Scientist: A phenylalanine juts from a loop beside the curved sheet of our target, Meloidogyne TATA-box-binding protein. Its sequence: MNKPKIQNVVSTVTLLQEDNSCLDLDFISKQLENAKYDPKKFSALIIRNFEPIRSTALLFSNGRLVCVGTKSSAQALEAVKNFTKQIARVRPTTIKEGTFKIQNIVSSFRFPKALNLPALYDTLRIVPYEWFSPYISFNQEIFPGMCLRIKNSTIVVLLFTTGKCIITGAKKEEDVYNIHNNIYETIAIFMKR

The starting 63-residue minibinder: SDEEILKKFRKAFKFIKEEKDIEKKKDLLYALIYFFKKYANKSEEHQETYYEFYYELSKALDQ

Predicted starting complex, target first:
């Protein structure tokens, strides 16, 4: 049994200039060596930090900052604070109070064998399981996998024929581990020999 | 409009798919997925696009 690994925590904060004006992303990008702004590709300024925490910030002209690449909620907060300090030294800004938020936790685990997704799909349509919503997406023409929605939750589990699984939509790390523990044995029944 | 939004996200996705720095590619996919989530259910095409982002992420996670 593979325990889930947190692959990414998405977090956000809003930065304000004193006059509430938009941020000059082109100017900021030129002042930071680790920043790139190519509006032809993306509307965000991209800032990459490698130490102490490898992380990436997407900064928008309205002051929204999206942080990705961190591996825990604690790292996400620290990385956001670090990006905020870097930006503030170039263009005085402050964090709008109360706007730091963990938006999404993406994690993965893998079964040791491939999954019989057609059999799992057929079974789940007939036999309701405690943890799964009845709304199951399974169309291999779109992607070679199955989308299982968790009841009363923002969490979605993506299952691939290779045995690879992605848990997404969690906002708390404990929910990742709880969902994994609750669903693993049910899905494991459908491992191919 | 919904169609203009979809076009912008698909254009961004094209550039991200070509990214050779695997850690940067994954970070950008996480961001793309986060921003697109609110549009994912607007049509069947939007849902397909959303899952296509995850498929690319799944491949990137193996590298």
């Amino acid at each position: 049994m593979n325990k889930p690994k947190i692959q990414n925590v998405v977090s956000t904060v809003t930065l304000l200039q004193e006059d509430n004006s938009c941020l000059d992303l082109d100017f900021i990008s030129k002042q930071l060596e680790n920043a790139k702004y190519d509006p032809k590709k993306f509307s965000a300024l991209i800032i990459r930090n490698f130490e102490p925490i490898r992380s990436t910030a997407l900064l928008f002209s309205n002051g929204r900052l999206v942080c990705v690449g961190t591996k825990s909620s604690a790292q996400a907060l620290e990385a956001v604070k670090n990006f905020t300090k870097q930006i503030a030294r170039v263009r005085p800004t402050t964090i709008k109070e109360g706007t730091f938020k963990i938006q999404n936790i993406v994690s993965s685990f893998r079964f040791p064998k491939a999954l019989n997704l057609p059999a799992l799909y057929d079974t789940l349509r007939i036999v309701p399981y405690e943890w799964f919503s009845p709304y199951i997406s399974f169309n291999q023409e779109i992607f070679p996998g199955m989308c299982l929605r968790i009841k009363n939750s923002t969490i979605v589990v993506l299952l691939f024929t290779t045995g690879k699984c992605i848990i997404t939509g969690a906002k708390k790390e404990e929910d990742v581990y709880n969902i994994h523990n609750n669903i693993y044995e049910t899905i494991a029944i459908f491992m191919k020999r | 409009s919904d169609e203009e939004i979809l076009k912008k996200f698909r254009k961004a996705f094209k550039f991200i798919k070509e990214e050779k720095d695997i850690e940067k590619k994954k970070d950008l996919l996480y961001a793309l997925i986060y921003f697109f989530k609110k549009y994912a259910n607007k049509s069947e095409e939007h849902q397909e696009t959303y899952y296509e982002f995850y498929y690319e992420l799944s491949k990137a996670l193996d590298q």

Colleague: Every structure and binding outcome here is predicted, not measured.

Scientist: Each step mutates the reference, the best binder so far. L28T with Y30V: keep or toss?

Colleague: Toss; predicted binding worsens. Binder Tyr30 lies across target Gln7, Asn8, Val68 and Val106, while binder Leu28 grazes target Phe42 and Ile46. Smaller side chains may leave gaps, but the variant cannot be placed reliably.

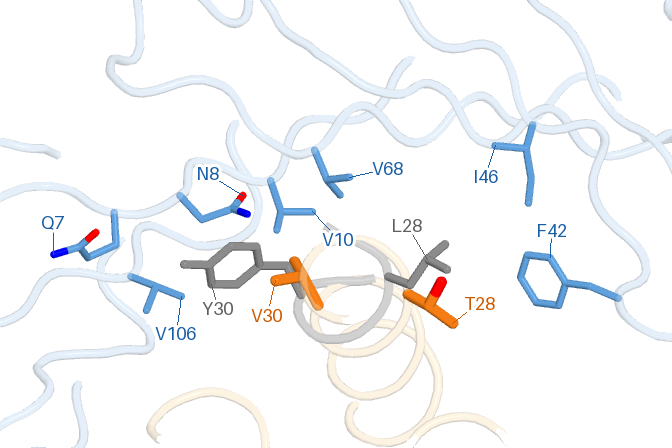
Y30V and L28T (old gray, new orange), with target Gln7, Asn8, Phe42, Ile46, Val68 and Val106 in blue. The close-ups each come from a single predicted structure, whose polar contacts are dashed; the discussion ignores those that don't recur across predictions.

Scientist: Any binding benefit from Y30F?

Colleague: Yes, a predicted benefit, making this the reference. The ring keeps the same target neighbors. Shedding the hydroxyl probably suits the greasy surface of target Val68 and Val106.

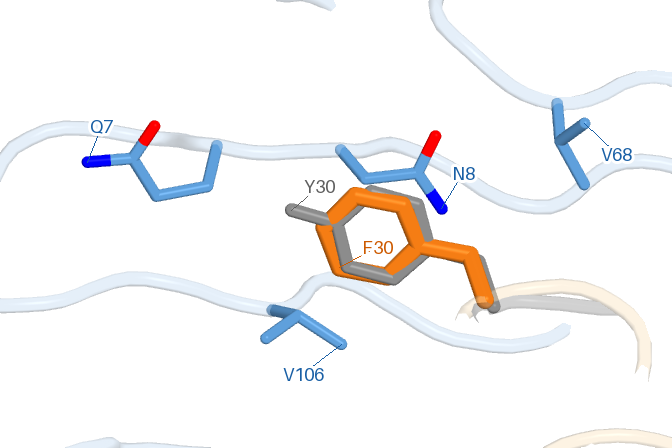
Y30F with target Gln7, Asn8, Val68 and Val106.

Scientist: How do D27K and Y54K look for binding?

Colleague: Very poor; modelled binding deteriorates sharply, leaving no dependable pose. In the reference, binder Asp27 forms a salt bridge with target Arg54 and a hydrogen bond with target Thr56; lysine would probably repel that arginine. The other mutation removes a ring lying against target Leu158, so either could be responsible.

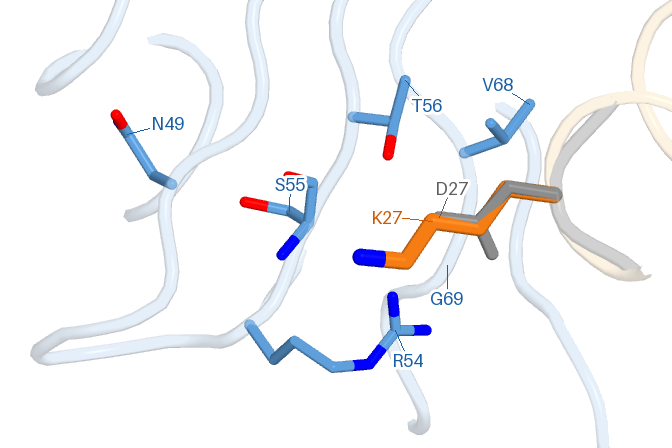
D27K laid onto the earlier design's pose, with target Arg54, Thr56 and Val68.

Scientist: True or false: F30M, F35Y and Y54F make a weaker binder.

Colleague: True, it is predicted to be weaker. Binder Met30 trades target Gln7 and Val68 for Val10, and binder Phe54 loses target Ile166 and the hydrogen bond to Thr168. Binder Tyr35 packs as before. A new hydrogen bond from binder Asp27 to target Asn8 apparently cannot compensate.

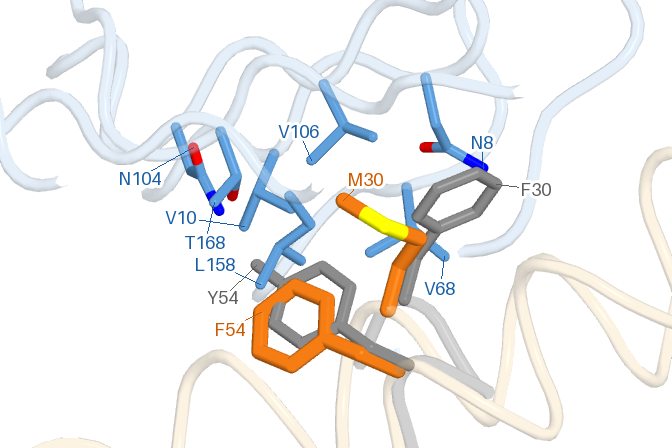
F30M and Y54F with target Asn8, Val10, Val106, Leu158 and Thr168.

Scientist: Can you tell me how binding shifts, if at all, with Y54H?

Colleague: It shifts downward in the prediction. Histidine still meets target Leu158 and Thr168, but loses Ile166 and the Thr168 hydrogen bond, probably because it lacks tyrosine's reach.

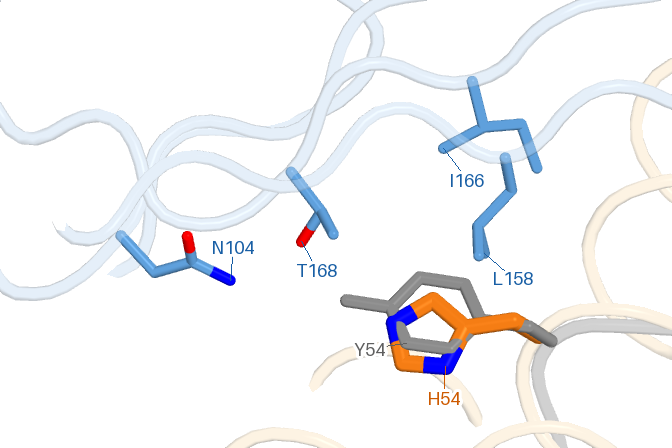
Y54H with target Leu158, Ile166 and Thr168.

Scientist: D27E, K37Y and D62A: keep or toss?

Colleague: Toss; computed binding worsens greatly, and the binder's placement is uncertain. Alanine cannot make binder Asp62's salt bridges to target Arg110 and Lys164, and glutamate may be too long at binder position 27. Binder Lys37 has only marginal contact to lose. No single mutation can be blamed.

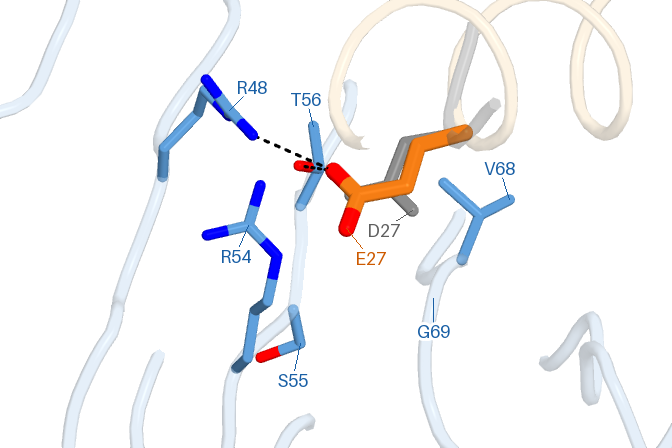
D27E with target Arg48, Arg54, Thr56 and Val68.

Scientist: Any binding benefit from E18K?

Colleague: No predicted benefit, no harm, so the reference stands. Neither side chain on the binder's first helix holds a target contact, which probably explains why reversing the charge matters little.

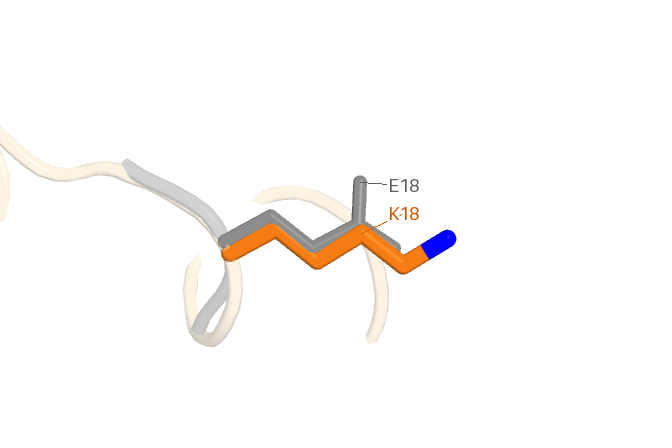
E18K, with no target residue close enough to draw.

Scientist: How do K24L and H46F look?

Colleague: Very promising: predicted binding improves greatly, and both enter the reference. Binder Leu24 rests against target Arg48 as lysine does, perhaps with less charge repulsion. Binder position 46 has no lasting target contact before or after. The contacts alone don't explain so large a gain.

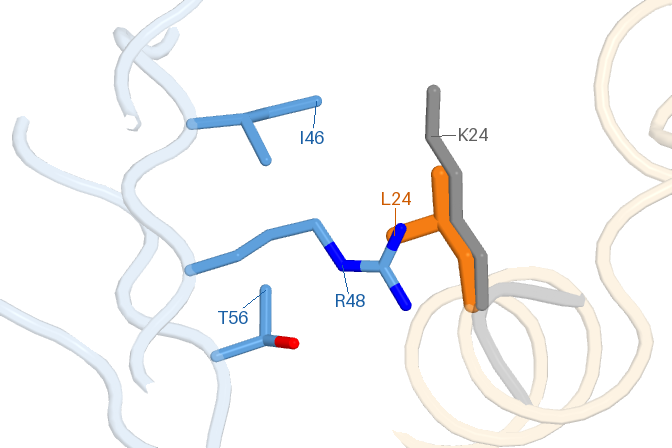
K24L with target Ile46, Arg48 and Thr56.

Scientist: True or false: F15M, F35L and Q47K weaken binding.

Colleague: False, it is predicted to strengthen, and all three carry forward. Binder Lys47 gains a hydrogen bond to target Tyr135, and binder Lys11 gains one to the backbone of target Lys40. Binder Phe30 also picks up target Val68. These gains seem to outweigh thinner packing elsewhere: binder Leu35 keeps target Phe60 but loses Val66, binder Met15 only brushes target Lys41, and binder Ile16 and Leu28 leave target Phe42.

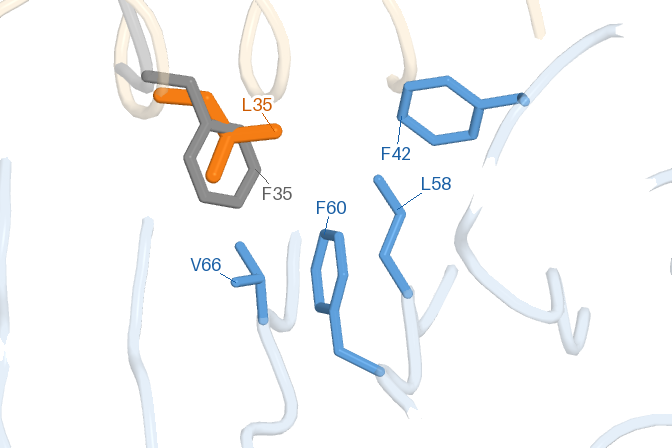
F35L with target Phe42, Leu58, Phe60 and Val66.

Scientist: How does binding shift, if at all, with A12I, D27F and Y55F?

Colleague: Steeply downward, by prediction. Binder Phe27 touches target Ser55, Thr56 and Gly69, but forfeits aspartate's salt bridge and hydrogen bond. Binder Ile12 and Phe55 keep their predecessors' partners, so losing aspartate is the likeliest cause, though it isn't isolated.

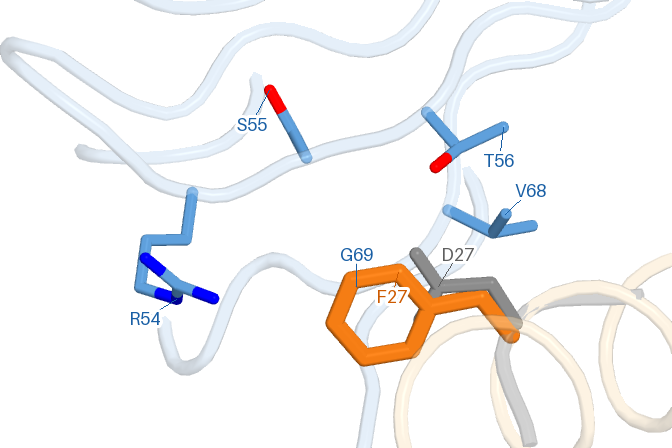
D27F with target Arg54, Ser55, Thr56 and Gly69.

Scientist: L28R, Y34L and D62Q: keep or toss?

Colleague: Toss; expected binding is far worse, with no trustworthy pose. Binder Tyr34 spans target Val10, Thr12, Val66 and Gln103 and hydrogen-bonds to Arg64, a role leucine is unlikely to fill. Glutamine removes the charge at binder position 62, and arginine may sit badly near hydrophobic target Ile46 and Leu58.

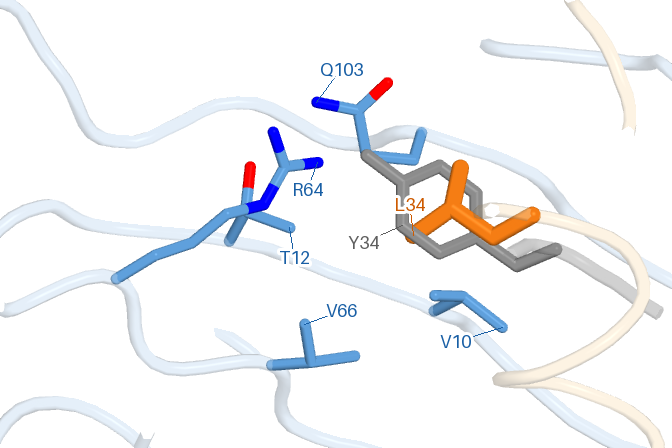
Y34L with target Val10, Thr12, Arg64, Val66 and Gln103.

Scientist: Any benefit from D21M, Y34F and L57K?

Colleague: None. Together they are a large predicted liability. Binder Met21 touches target Arg48 without the former salt bridge, and binder Phe34 keeps its packing but loses the hydrogen bond to target Arg64. Binder position 57 stays peripheral. Packing against target Gln7, Ile142 and Cys147 also thins, so the cost may be shared.

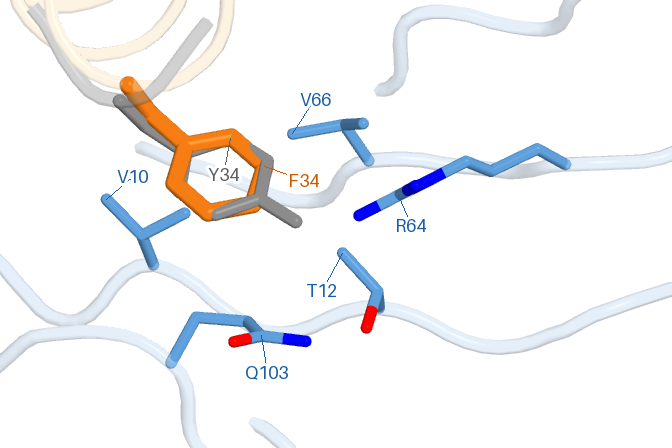
Y34F with target Val10, Thr12, Arg64, Val66 and Gln103.

Scientist: How does Y54H look on the present reference?

Colleague: Poor; modelled binding deteriorates again. Both rings contact target Leu158 and Thr168, but only tyrosine hydrogen-bonds to Thr168, strengthening the inference that its hydroxyl matters.

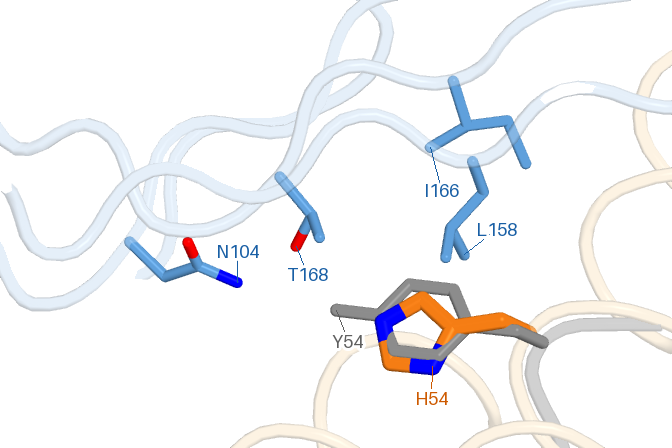
Y54H with target Asn104, Leu158, Ile166 and Thr168.

Scientist: True or false: D27F, F30L and D62R make a weaker binder.

Colleague: True, far weaker by prediction, and no convincing pose emerges. The aspartates pairing with target Arg54, Arg110 and Lys164 are gone, and binder Arg62 would bring like charges together. Leucine may also cover target Val68 and Val106 less well than a ring.

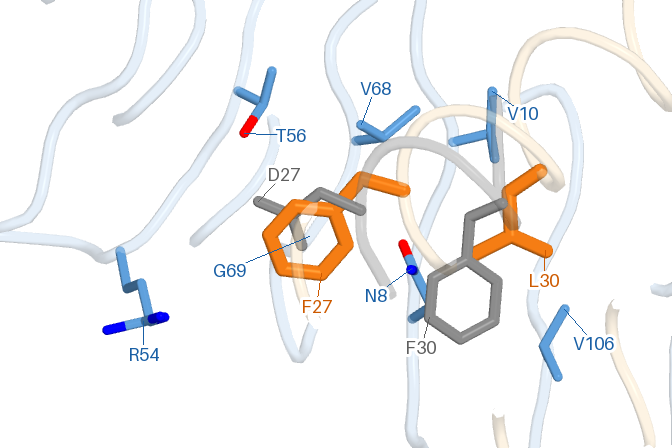
D27F and F30L with target Asn8, Arg54, Thr56, Val68 and Val106.

Scientist: Can you tell me whether binding shifts with Y51L and Y55H?

Colleague: Predicted binding hardly shifts, and the reference stays. Binder Leu51 keeps target Phe143 but loses Cys147 and Leu158, while binder His55 keeps target Pro144 and swaps Phe160 for Phe143. This patch seems to accept different ways of covering it.

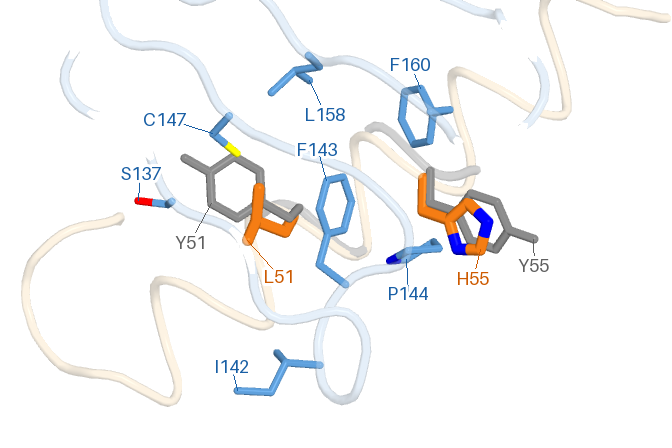
Y51L and Y55H with target Phe143, Pro144, Cys147, Leu158 and Phe160.

Scientist: A12M, E23D and A31F: keep or toss?

Colleague: Either. Computed binding is about the same, so the reference is unchanged. Binder Phe31 extends beyond target Leu58 to Phe42, Phe60 and Val66, and binder Met12 stays on target Phe42. However, the shorter binder Asp23 loses the salt bridge to target Arg54. With other contacts also coming and going, gains and losses may cancel.

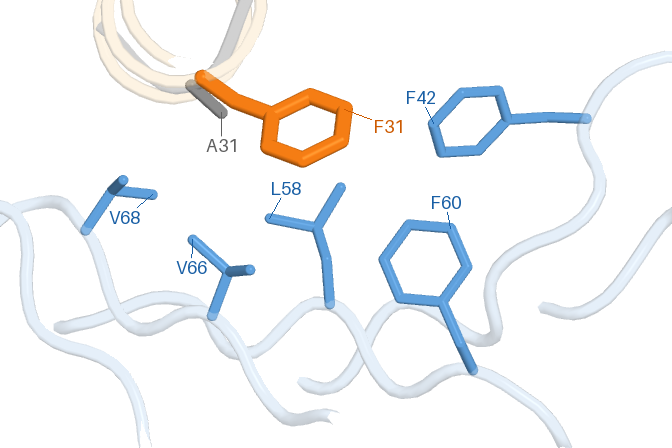
A31F with target Phe42, Leu58, Phe60 and Val66.

Scientist: Any benefit from Y51L, Y54N and S58N?

Colleague: None; they are a predicted liability. Binder Asn54 keeps target Leu158 but loses Thr168, and binder Leu51 retains only target Phe143. Binder Asn58 adds a hydrogen bond to target Lys164, apparently too little to replace the lost ring and hydroxyl at binder position 54.

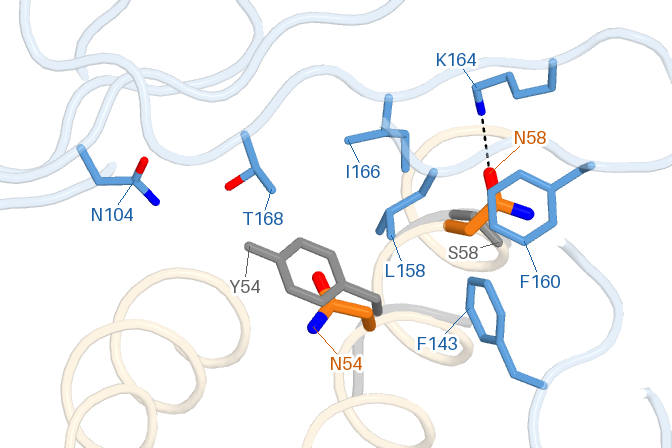
S58N and Y54N with target Leu158, Phe160, Lys164 and Thr168.

Scientist: Which design is best overall?

Colleague: The one carrying F15M, K24L, Y30F, F35L, H46F and Q47K. It has a confidently modelled interface and is predicted to bind far better than the start.

Its sequence: SDEEILKKFRKAFKMIKEEKDIELKKDLLFALIYLFKKYANKSEEFKETYYEFYYELSKALDQ

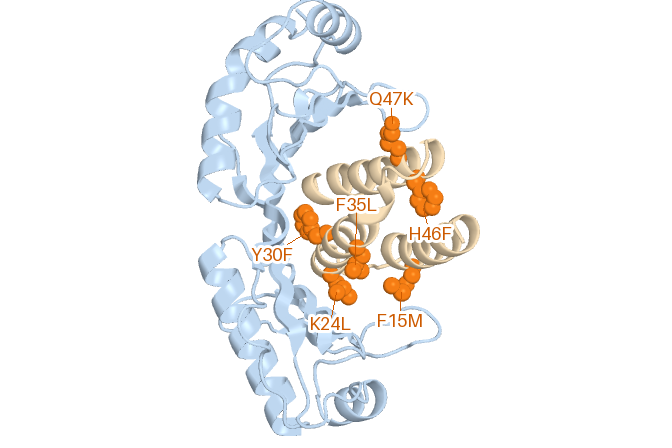
The final complex, with the target pale blue, the binder pale orange and side chains that differ from the start as orange spheres.

Scientist: What does this target want from a binder?

Colleague: The predictions favor aromatic rings against the target's sheet and acids facing its basic residues. The clearest evidence supports binder Phe30 over the target's valines and binder Tyr54 reaching target Thr168. Combined mutations suggest keeping binder Tyr34 for target Arg64, binder Asp27 for target Arg54 and Thr56, and binder Asp62 for target Arg110 and Lys164. Binder Leu24 and Lys47 belong to favorable combinations, though neither is tested alone, while binder positions 18, 31, 51 and 55 appear more forgiving.

The predictions argue against removing or reversing those aspartates' charges, replacing the ring at binder position 30 with an aliphatic side chain, or giving up the hydrogen-bonding tyrosines at binder positions 34 and 54.